# Minibinder edits against a bacterial ankyrin repeat protein

The target was a bacterial ankyrin repeat domain-containing protein.

Target sequence: MSAGDWKEFYRAADEGNFELVKLHISRGVNPNYQHPEIQMTALVTAIENGHSEIAVYLLENGARADLESYFHQRTPLQSALKKRDLRVLQALSARGVRPAWWKRLFL

Starting binder sequence: SLLRQAERLARRIERARARLERLGPEGAAEKRRKREEFRREIFRLYRRAKNDPALAPAAAILHDLALQRMENDPVWGFTPQ

This is the structural model for those sequences.
Amino acid sequence: MSAGDWKEFYRAADEGNFELVKLHISRGVNPNYQHPEIQMTALVTAIENGHSEIAVYLLENGARADLESYFHQRTPLQSALKKRDLRVLQALSARGVRPAWWKRLFL
Amino acid sequence: SLLRQAERLARRIERARARLERLGPEGAAEKRRKREEFRREIFRLYRRAKNDPALAPAAAILHDLALQRMENDPVWGFTPQ
């Protein structure tokens, strides 16, 4: 996988191009790769831009639910909470990633 | 304003690119120093912009500048492959 291939994948996630995201994943792009200098993740940028369906797809296809995007200074949970994205919050919770205060809301 | 700072940084990066490109292989150490200098400035300004909707235009410029660093670029390319 070249840096150019990952960049196209990242931009597709950022811009909401779901078909191109699926194509890159099918061709073996690692959704958890972070360029050593920049350290961005496709999952966080998809959430930050409101592309809930792409974010869920990435989680279903190997994106780590807890991997911080260093550039954004946010985890997927922090981004989903900021965006109030219930679909992504449910997908993260299904993978064991939820706010510490979540269980204090109800039994 | 932070938007003006982001715009000035973009122009500084473009001017530095033009100068450094002319140095060729013997300029590698200077290219490396400038890459790190600009990386730190991009991150610093982005962190100031990222949580304020009024600063979204500045954040967008800085995000794009960061993405340019991932290009396989003679000046800004970071890791030989």

All structures and outcomes described here were computed, and none was measured.

## Helix 3 and the charged edges

The first mutant, Leu67→Trp/Met70→Asn, was predicted to weaken binding greatly. In the starting binder's helix 3, Leu67 lay against target Tyr10 and Met40, and Met70 against target Trp6, His35 and Ile38. The mutant could not be placed reliably on the target. Tryptophan may have crowded this largely nonpolar patch, or the short, polar asparagine may have left it uncovered.

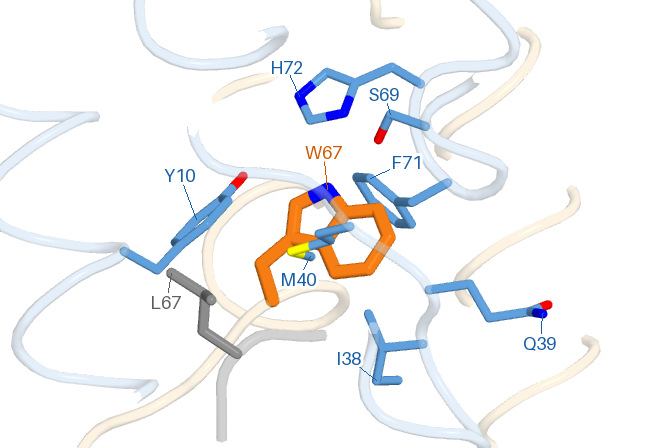
Leu67→Trp overlaid on the starting pose, with the old side chain gray, the new one orange, and target residues including Tyr10 and Met40 blue. Each close-up shows one of several predicted models, with close polar atoms joined by dashes; the text counts only contacts that most of the models share.

Glu36→Val/Asn51→Asp, also made from the starting design, was computed to be favorable and became the running best. Binder Glu36 had sat near the similarly charged target Glu37, whereas valine made no lasting contact. At loop position 51, a hydrogen bond to target Arg74 became a salt bridge, and binder Arg39 also gained a hydrogen bond to target Gln39. Relieved repulsion and added attraction could each have helped.

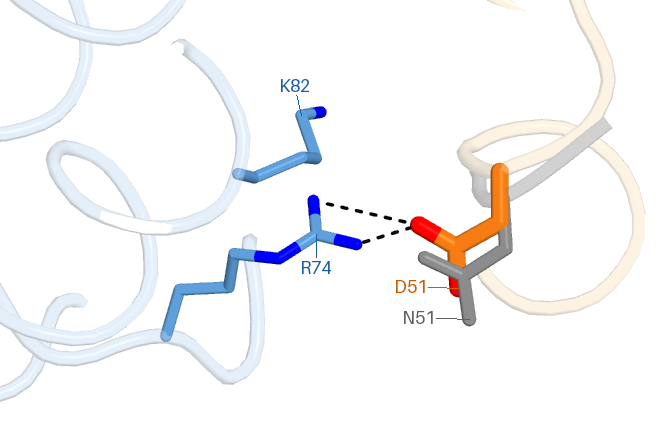
Asn51→Asp with target Arg74 and Lys82.

Asp51→Glu/Arg69→Gly gave a predicted loss and was dropped. Glutamate preserved the salt bridge to target Arg74, but glycine gave up Arg69's salt bridge to target Glu37 and its contact with Ile38. Binder Arg39 also lost its bond to target Gln39. Glycine, which tends to loosen helices, seemed the likelier cause, although it was not tested alone.

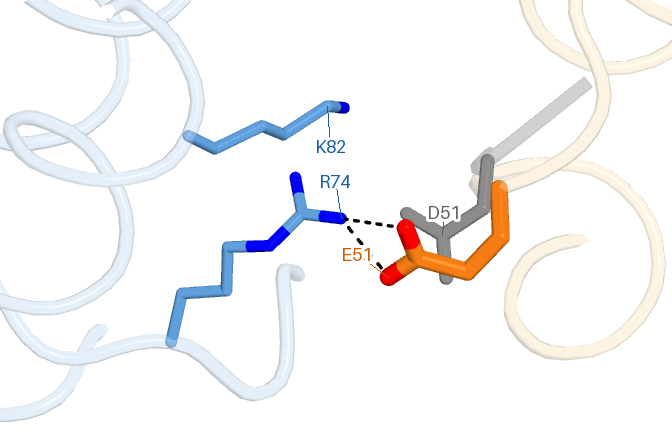
Asp51→Glu with target Arg74 and Lys82.

## The nonpolar center and its borders

Lys50→Ser/His63→Lys/Leu67→Lys was predicted to be severely damaging and was not kept. Binder Lys50 had been near the positive target Arg74. His63 had hydrogen-bonded to target Tyr10 and touched Met40 and Phe71, while binder Leu67 met target Tyr10, Arg11 and Met40. No dependable complex emerged, plausibly because two new lysines would be costly to bury on this surface, especially beside an arginine.

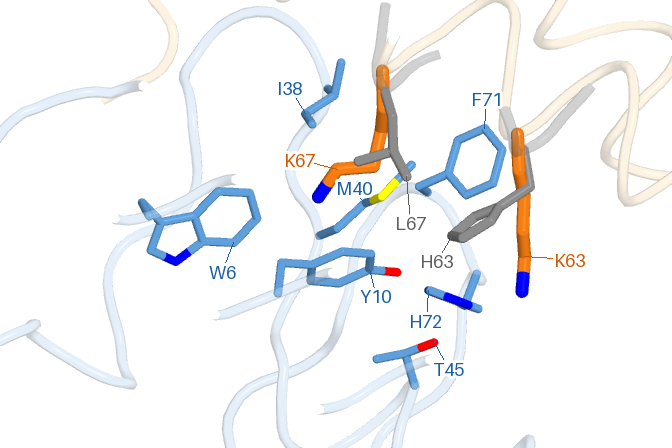
His63→Lys/Leu67→Lys overlaid on the earlier pose, with target Tyr10, Met40 and Phe71.

Phe43→Trp/Asp51→Ser brought a large predicted loss, leaving the running best unchanged. Phe43, in the binder's helix 2, had nestled among target Ile38, Tyr70 and Phe71, and binder Asp51 had paired with target Arg74. The mutant's placement was uncertain. Its larger ring may not have fitted, and serine could not supply the negative charge for a salt bridge.

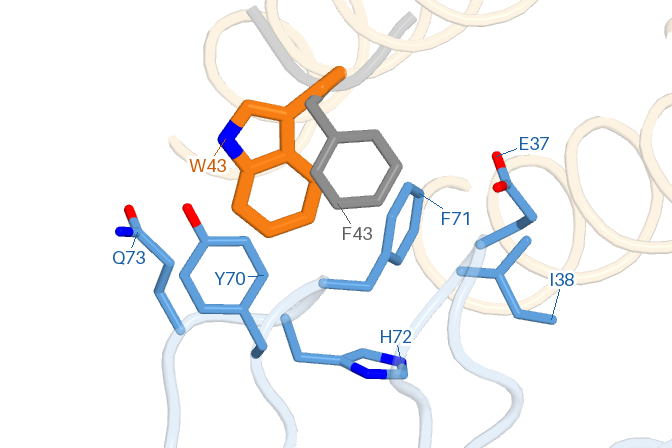
Phe43→Trp superimposed on the earlier pose, with target Ile38, Tyr70 and Phe71.

Tyr46→Met/Ala66→Asn was computed to be highly unfavorable and was set aside. Binder Tyr46 had rested on target Phe71 and His72, with binder Ala66 meeting the same phenylalanine from helix 3. The prediction settled on no clear binding mode. Losing an aromatic face could have contributed, as could putting a polar amide where a methyl group had fitted.

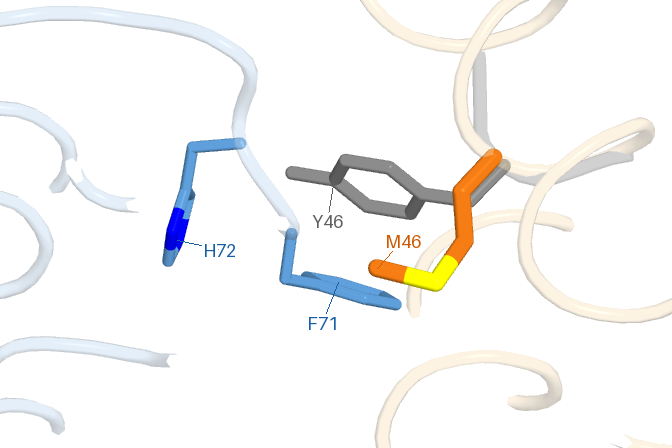
Tyr46→Met overlaid on the earlier pose, with target Phe71 and His72.

Arg47→Phe/Phe78→Tyr was predicted to diminish binding sharply and went no further. Binder Arg47 had lain along target Tyr70 and Gln73, hydrogen-bonding to the latter, while Phe78 in the binder's terminal loop touched target His35 and Pro36. Phenylalanine could not reproduce arginine's side-chain hydrogen bonding, but without a trustworthy complex, this mutant alone did not separate the edits.

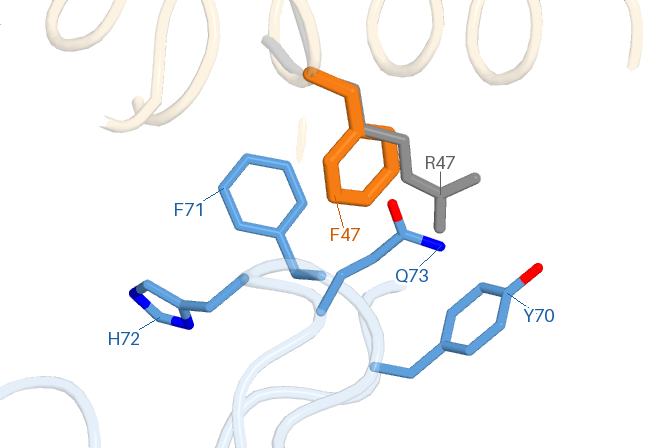
Arg47→Phe laid onto the earlier pose, with target Tyr70 and Gln73.

For Phe43→Met/Met70→Glu, the predicted loss was large, and neither edit was retained. Binder Met70 had reached target Ala3, Trp6, Lys7, His35 and Ile38, and binder Phe43 had covered the cluster around target Phe71. The new contacts could not be resolved. Glutamate probably suited the mostly uncharged patch poorly, and flexible methionine may have been an inadequate substitute for a ring.

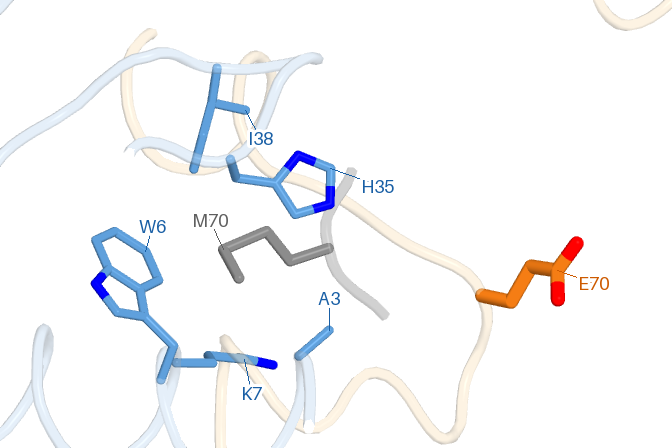
Met70→Glu overlaid on the earlier pose, with target Trp6, Lys7, His35 and Ile38.

## The target's His35–Met40 loop

Arg39→Ser/Asp51→Trp/Phe78→Asn was predicted to be very damaging and was discarded. Binder Arg39 had hydrogen-bonded to target Gln39 and the Glu37 backbone. The edits shortened that side chain, removed the charge facing target Arg74, and took away the ring against target His35 and Pro36. Any of these could explain why no convincing bound arrangement was found.

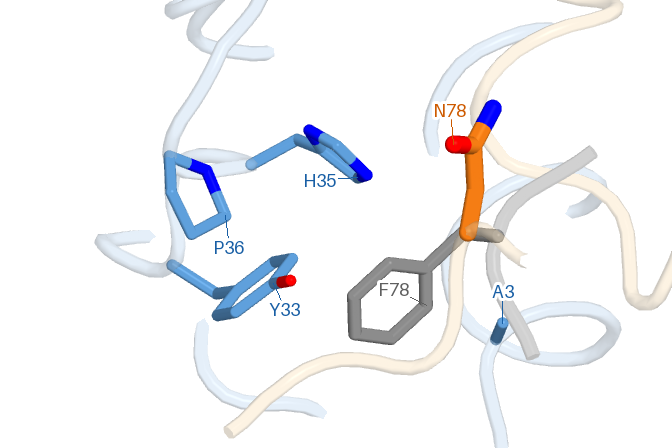
Phe78→Asn with target Tyr33, His35 and Pro36.

Arg39→Lys/Leu62→Gly/His63→Asn was predicted to weaken binding markedly, so the running best stood. Binder Leu62 had only grazed target Phe71, but glycine there may have destabilized helix 3. Asparagine offered less surface than His63 to target Tyr10, Met40 and Phe71, and lysine had fewer hydrogen-bond donors than Arg39. The mutant's position was too uncertain to distinguish these explanations.

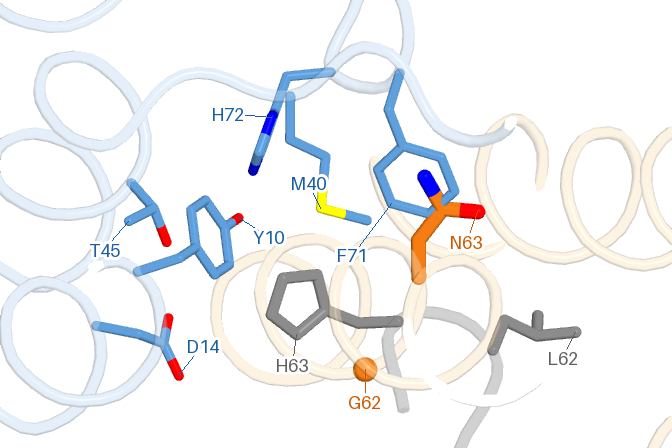
Leu62→Gly/His63→Asn superimposed on the earlier pose, with target Tyr10, Met40 and Phe71.

Met70→Glu/Phe78→Trp was computed to be strongly unfavorable and was not adopted. Both original binder residues had touched target His35, and no reliable complex was obtained with their replacements. Glutamate at 70 had now appeared in two large predicted losses, suggesting a need for a nonpolar side chain, though the bulk of tryptophan at 78 could also have mattered.

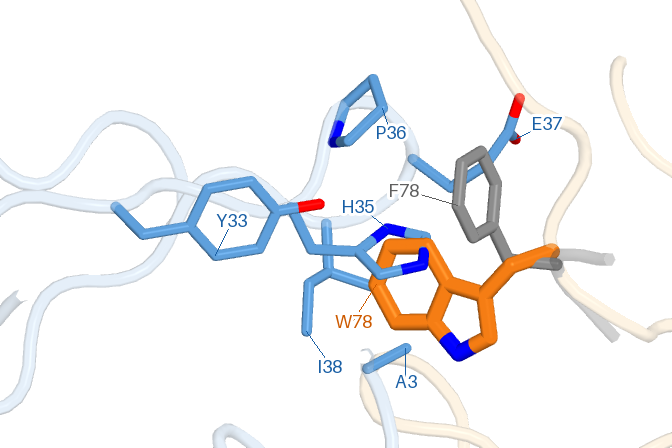
Phe78→Trp overlaid on the earlier pose, with target His35, Pro36 and Glu37.

Arg48→Ala/Pro74→Ser/Phe78→Tyr was predicted to boost binding, and all three edits entered the running best. Binder positions 48 and 74 made no persistent target contact before or after. Tyr78 kept target His35 and Pro36 and also reached Glu37. Elsewhere, binder Arg35 gained contact with target Glu37, Leu67 with target Asp14, and the Met70 backbone bonded to target Lys7. Binder His63 left target Tyr10, and Arg39 lost its bond to the target backbone. No single edit could be credited, but tyrosine's acceptance here pointed to Arg47→Phe as the likelier problem in the earlier pairing.

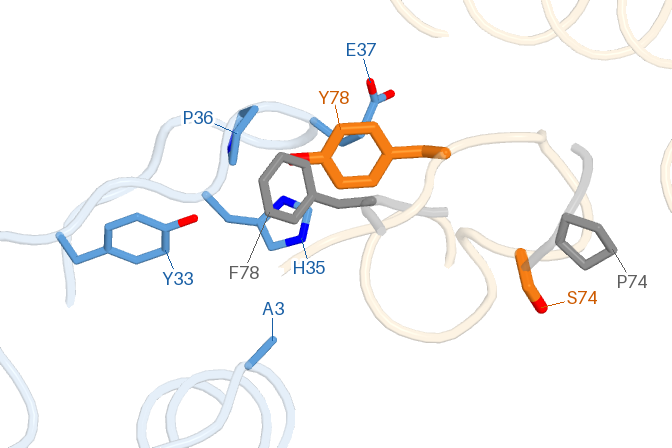
Pro74→Ser/Phe78→Tyr with target His35, Pro36 and Glu37.

Arg35→Ser/Arg39→Gln produced a steep predicted loss and was rejected. Binder Arg35 had formed a salt bridge with target Glu37, which serine scarcely reached. At position 39, glutamine exchanged arginine's bond to target Gln39 for packing against Glu37 and a bond to its backbone. These neutral contacts apparently did not make up for removing two positive charges near the acidic residue.

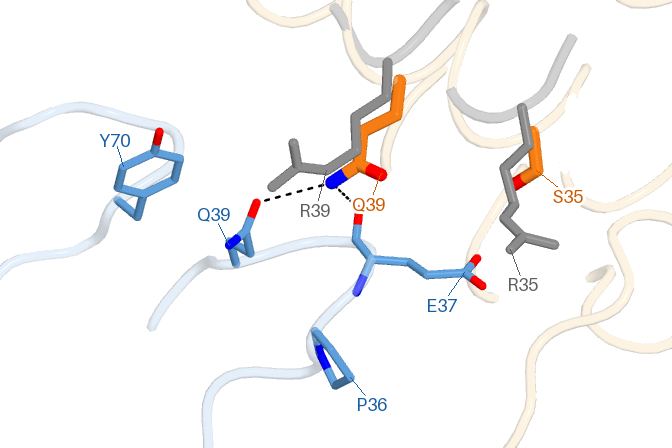
Arg35→Ser/Arg39→Gln with target Glu37 and Gln39.

## Helix 2 and the target's Tyr70–Arg74 segment

Arg35→Lys/Lys50→Pro/Leu62→Phe was predicted to be highly damaging and was not carried forward. Binder Lys50 had made a backbone hydrogen bond to target Arg74, and proline may have distorted this end of helix 2. Lysine at 35 might also have paired less well with target Glu37, or phenylalanine at 62 crowded target Phe71. There was no credible bound model to decide among them.

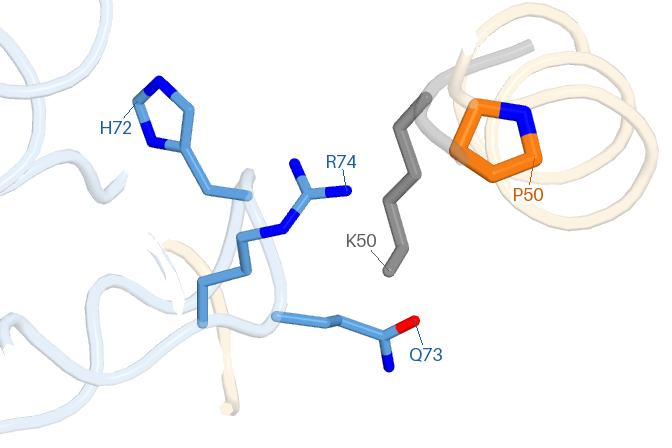
Lys50→Pro laid onto the earlier pose, with target His72, Gln73 and Arg74.

Arg47→Met/Arg69→Ala was computed to be unfavorable, and both arginines stayed in the running best. Met47 still touched target Gln73 but lost the packing and backbone hydrogen bond with target Tyr70. Ala69 merely brushed target Ile38 and could not form a salt bridge with Glu37. Neighboring contacts shifted, with binder His63 regaining its bond to target Tyr10, but this seemingly did not offset the lost polar interactions.

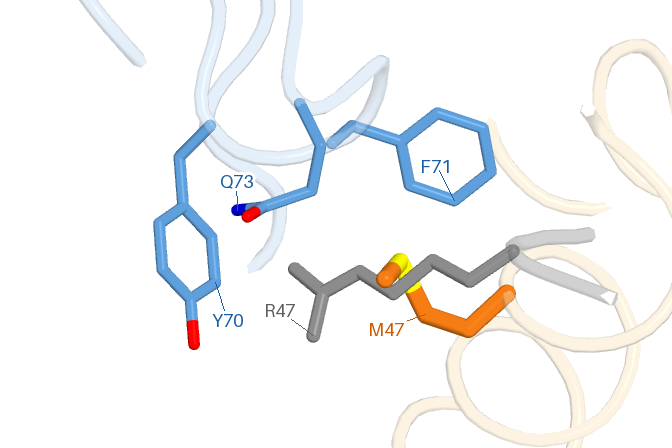
Arg47→Met with target Tyr70, Phe71 and Gln73.

Phe43→Leu/Lys50→Asn/Tyr78→His was predicted to diminish binding greatly and was dropped. Leucine offered less surface than Phe43 to target Ile38, Tyr70 and Phe71, and histidine less than Tyr78 to target His35, Pro36 and Glu37. Asparagine may also have disturbed the helix end beside target Arg74. These remained inferences, since the mutant had no well-defined placement.

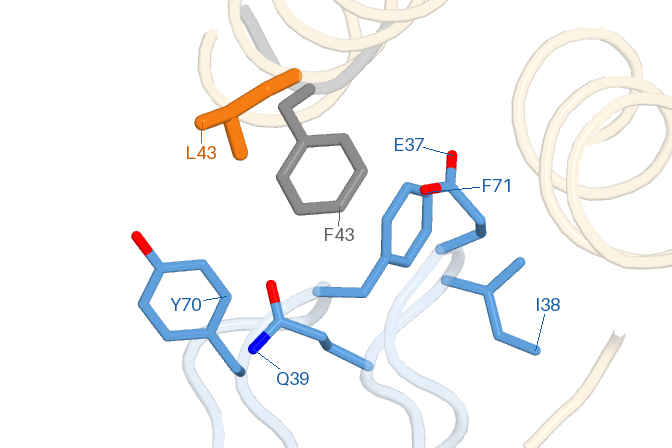
Phe43→Leu overlaid on the earlier pose, with target Ile38, Tyr70 and Phe71.

With Arg39→Tyr/Tyr46→Gln came a large predicted loss, and the running best held. Binder Arg39 had bonded to target Gln39, and Tyr46 had covered target Phe71 and His72. The replacements' contacts could not be assigned with confidence. As with methionine earlier, removing the ring at 46 may have been costly, though a rigid, neutral tyrosine at 39 was also suspect.

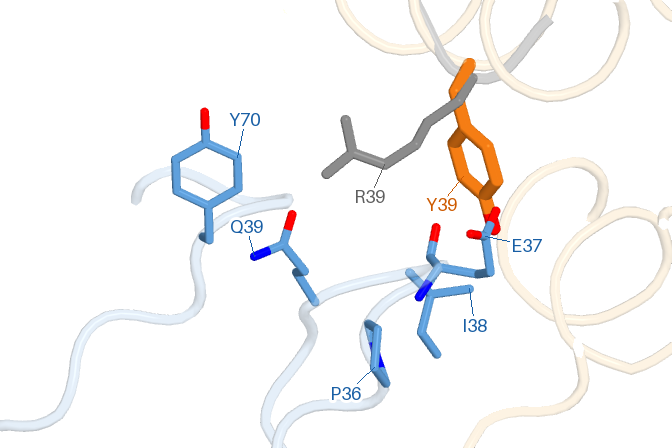
Arg39→Tyr superimposed on the earlier pose, with target Glu37 and Gln39.

Tyr46→Trp/Lys50→Ser/Tyr78→Asn was predicted to weaken binding severely and was not kept. Trp46 lay against target Phe71 and bonded to its backbone but lost His72. Ser50 no longer engaged target Arg74, and Asn78 retained only target Glu37. Binder Arg39 and His63 regained earlier hydrogen bonds, while contacts with target Gln39, Met40 and Asp14 were lost. Reduced packing at several sites probably outweighed the added bonds.

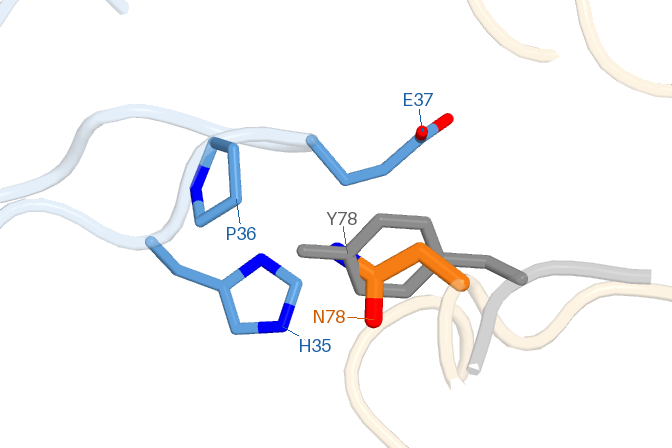
Tyr78→Asn with target His35, Pro36 and Glu37.

## Helix 3 beside target Arg11 and Ile38

Asp64→Glu/Arg69→His was predicted to be advantageous and became the running best. Binder Asp64 had hardly reached target Arg11, whereas the longer glutamate formed a salt bridge with it, despite approaching the negative target Asp14. His69 gave up the salt bridge to target Glu37 and settled against Ile38. Binder Arg39 regained its contacts with Glu37, His63 shifted from target Phe71 to His72, and Met70 stopped packing against target Lys7. Both the longer reach and the new ring contact may have contributed.

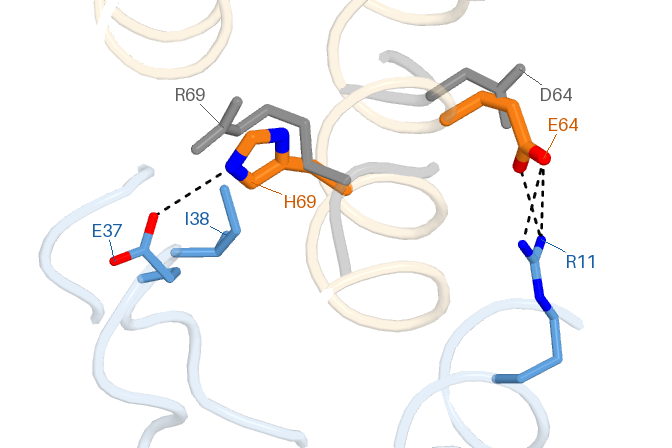
Asp64→Glu/Arg69→His with target Arg11, Glu37 and Ile38.

## The whole interface

That mutant was the best design overall, with a confidently modelled interface and a large predicted gain over the start. It carried Glu36→Val/Arg48→Ala/Asn51→Asp/Asp64→Glu/Arg69→His/Pro74→Ser/Phe78→Tyr.

Final binder sequence: SLLRQAERLARRIERARARLERLGPEGAAEKRRKRVEFRREIFRLYRAAKDDPALAPAAAILHELALQHMENDSVWGYTPQ

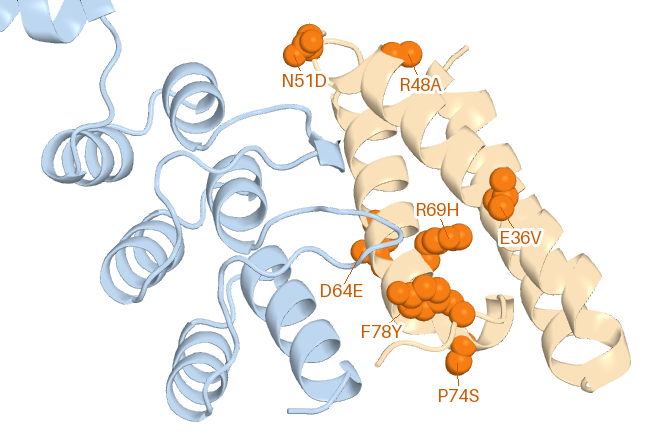
The final complex, with the target pale blue, the binder pale orange, and side chains that differ from the start shown as orange spheres.

Because every mutant combined edits, the preferences at single positions were inferred. At the center, the predictions favored closely fitted aromatic and nonpolar side chains. Binder Phe43, Tyr46 and the small Ala66 surrounded target Phe71, while binder His63, Leu67 and Met70 together covered target Met40, Tyr10 and His35. Tyrosine or phenylalanine at binder position 78 suited target His35 and Pro36.

Around that center, the predictions favored complementary charges and hydrogen bonds: binder Arg35 and Arg39 toward target Glu37 and Gln39, Arg47 toward the target Tyr70 backbone, Asp51 toward target Arg74, and Glu64 toward target Arg11. Binder position 69 fared better in designs with histidine or arginine, which reached the target, than in those with glycine or alanine.

The predictions argued against an acid at binder position 36, new charges at 63, 67 or 70, and glycine or proline at the helical contact positions tested. They also disfavored designs that replaced the central rings at 43 and 46, whether with a nonaromatic side chain or with the bulkier tryptophan.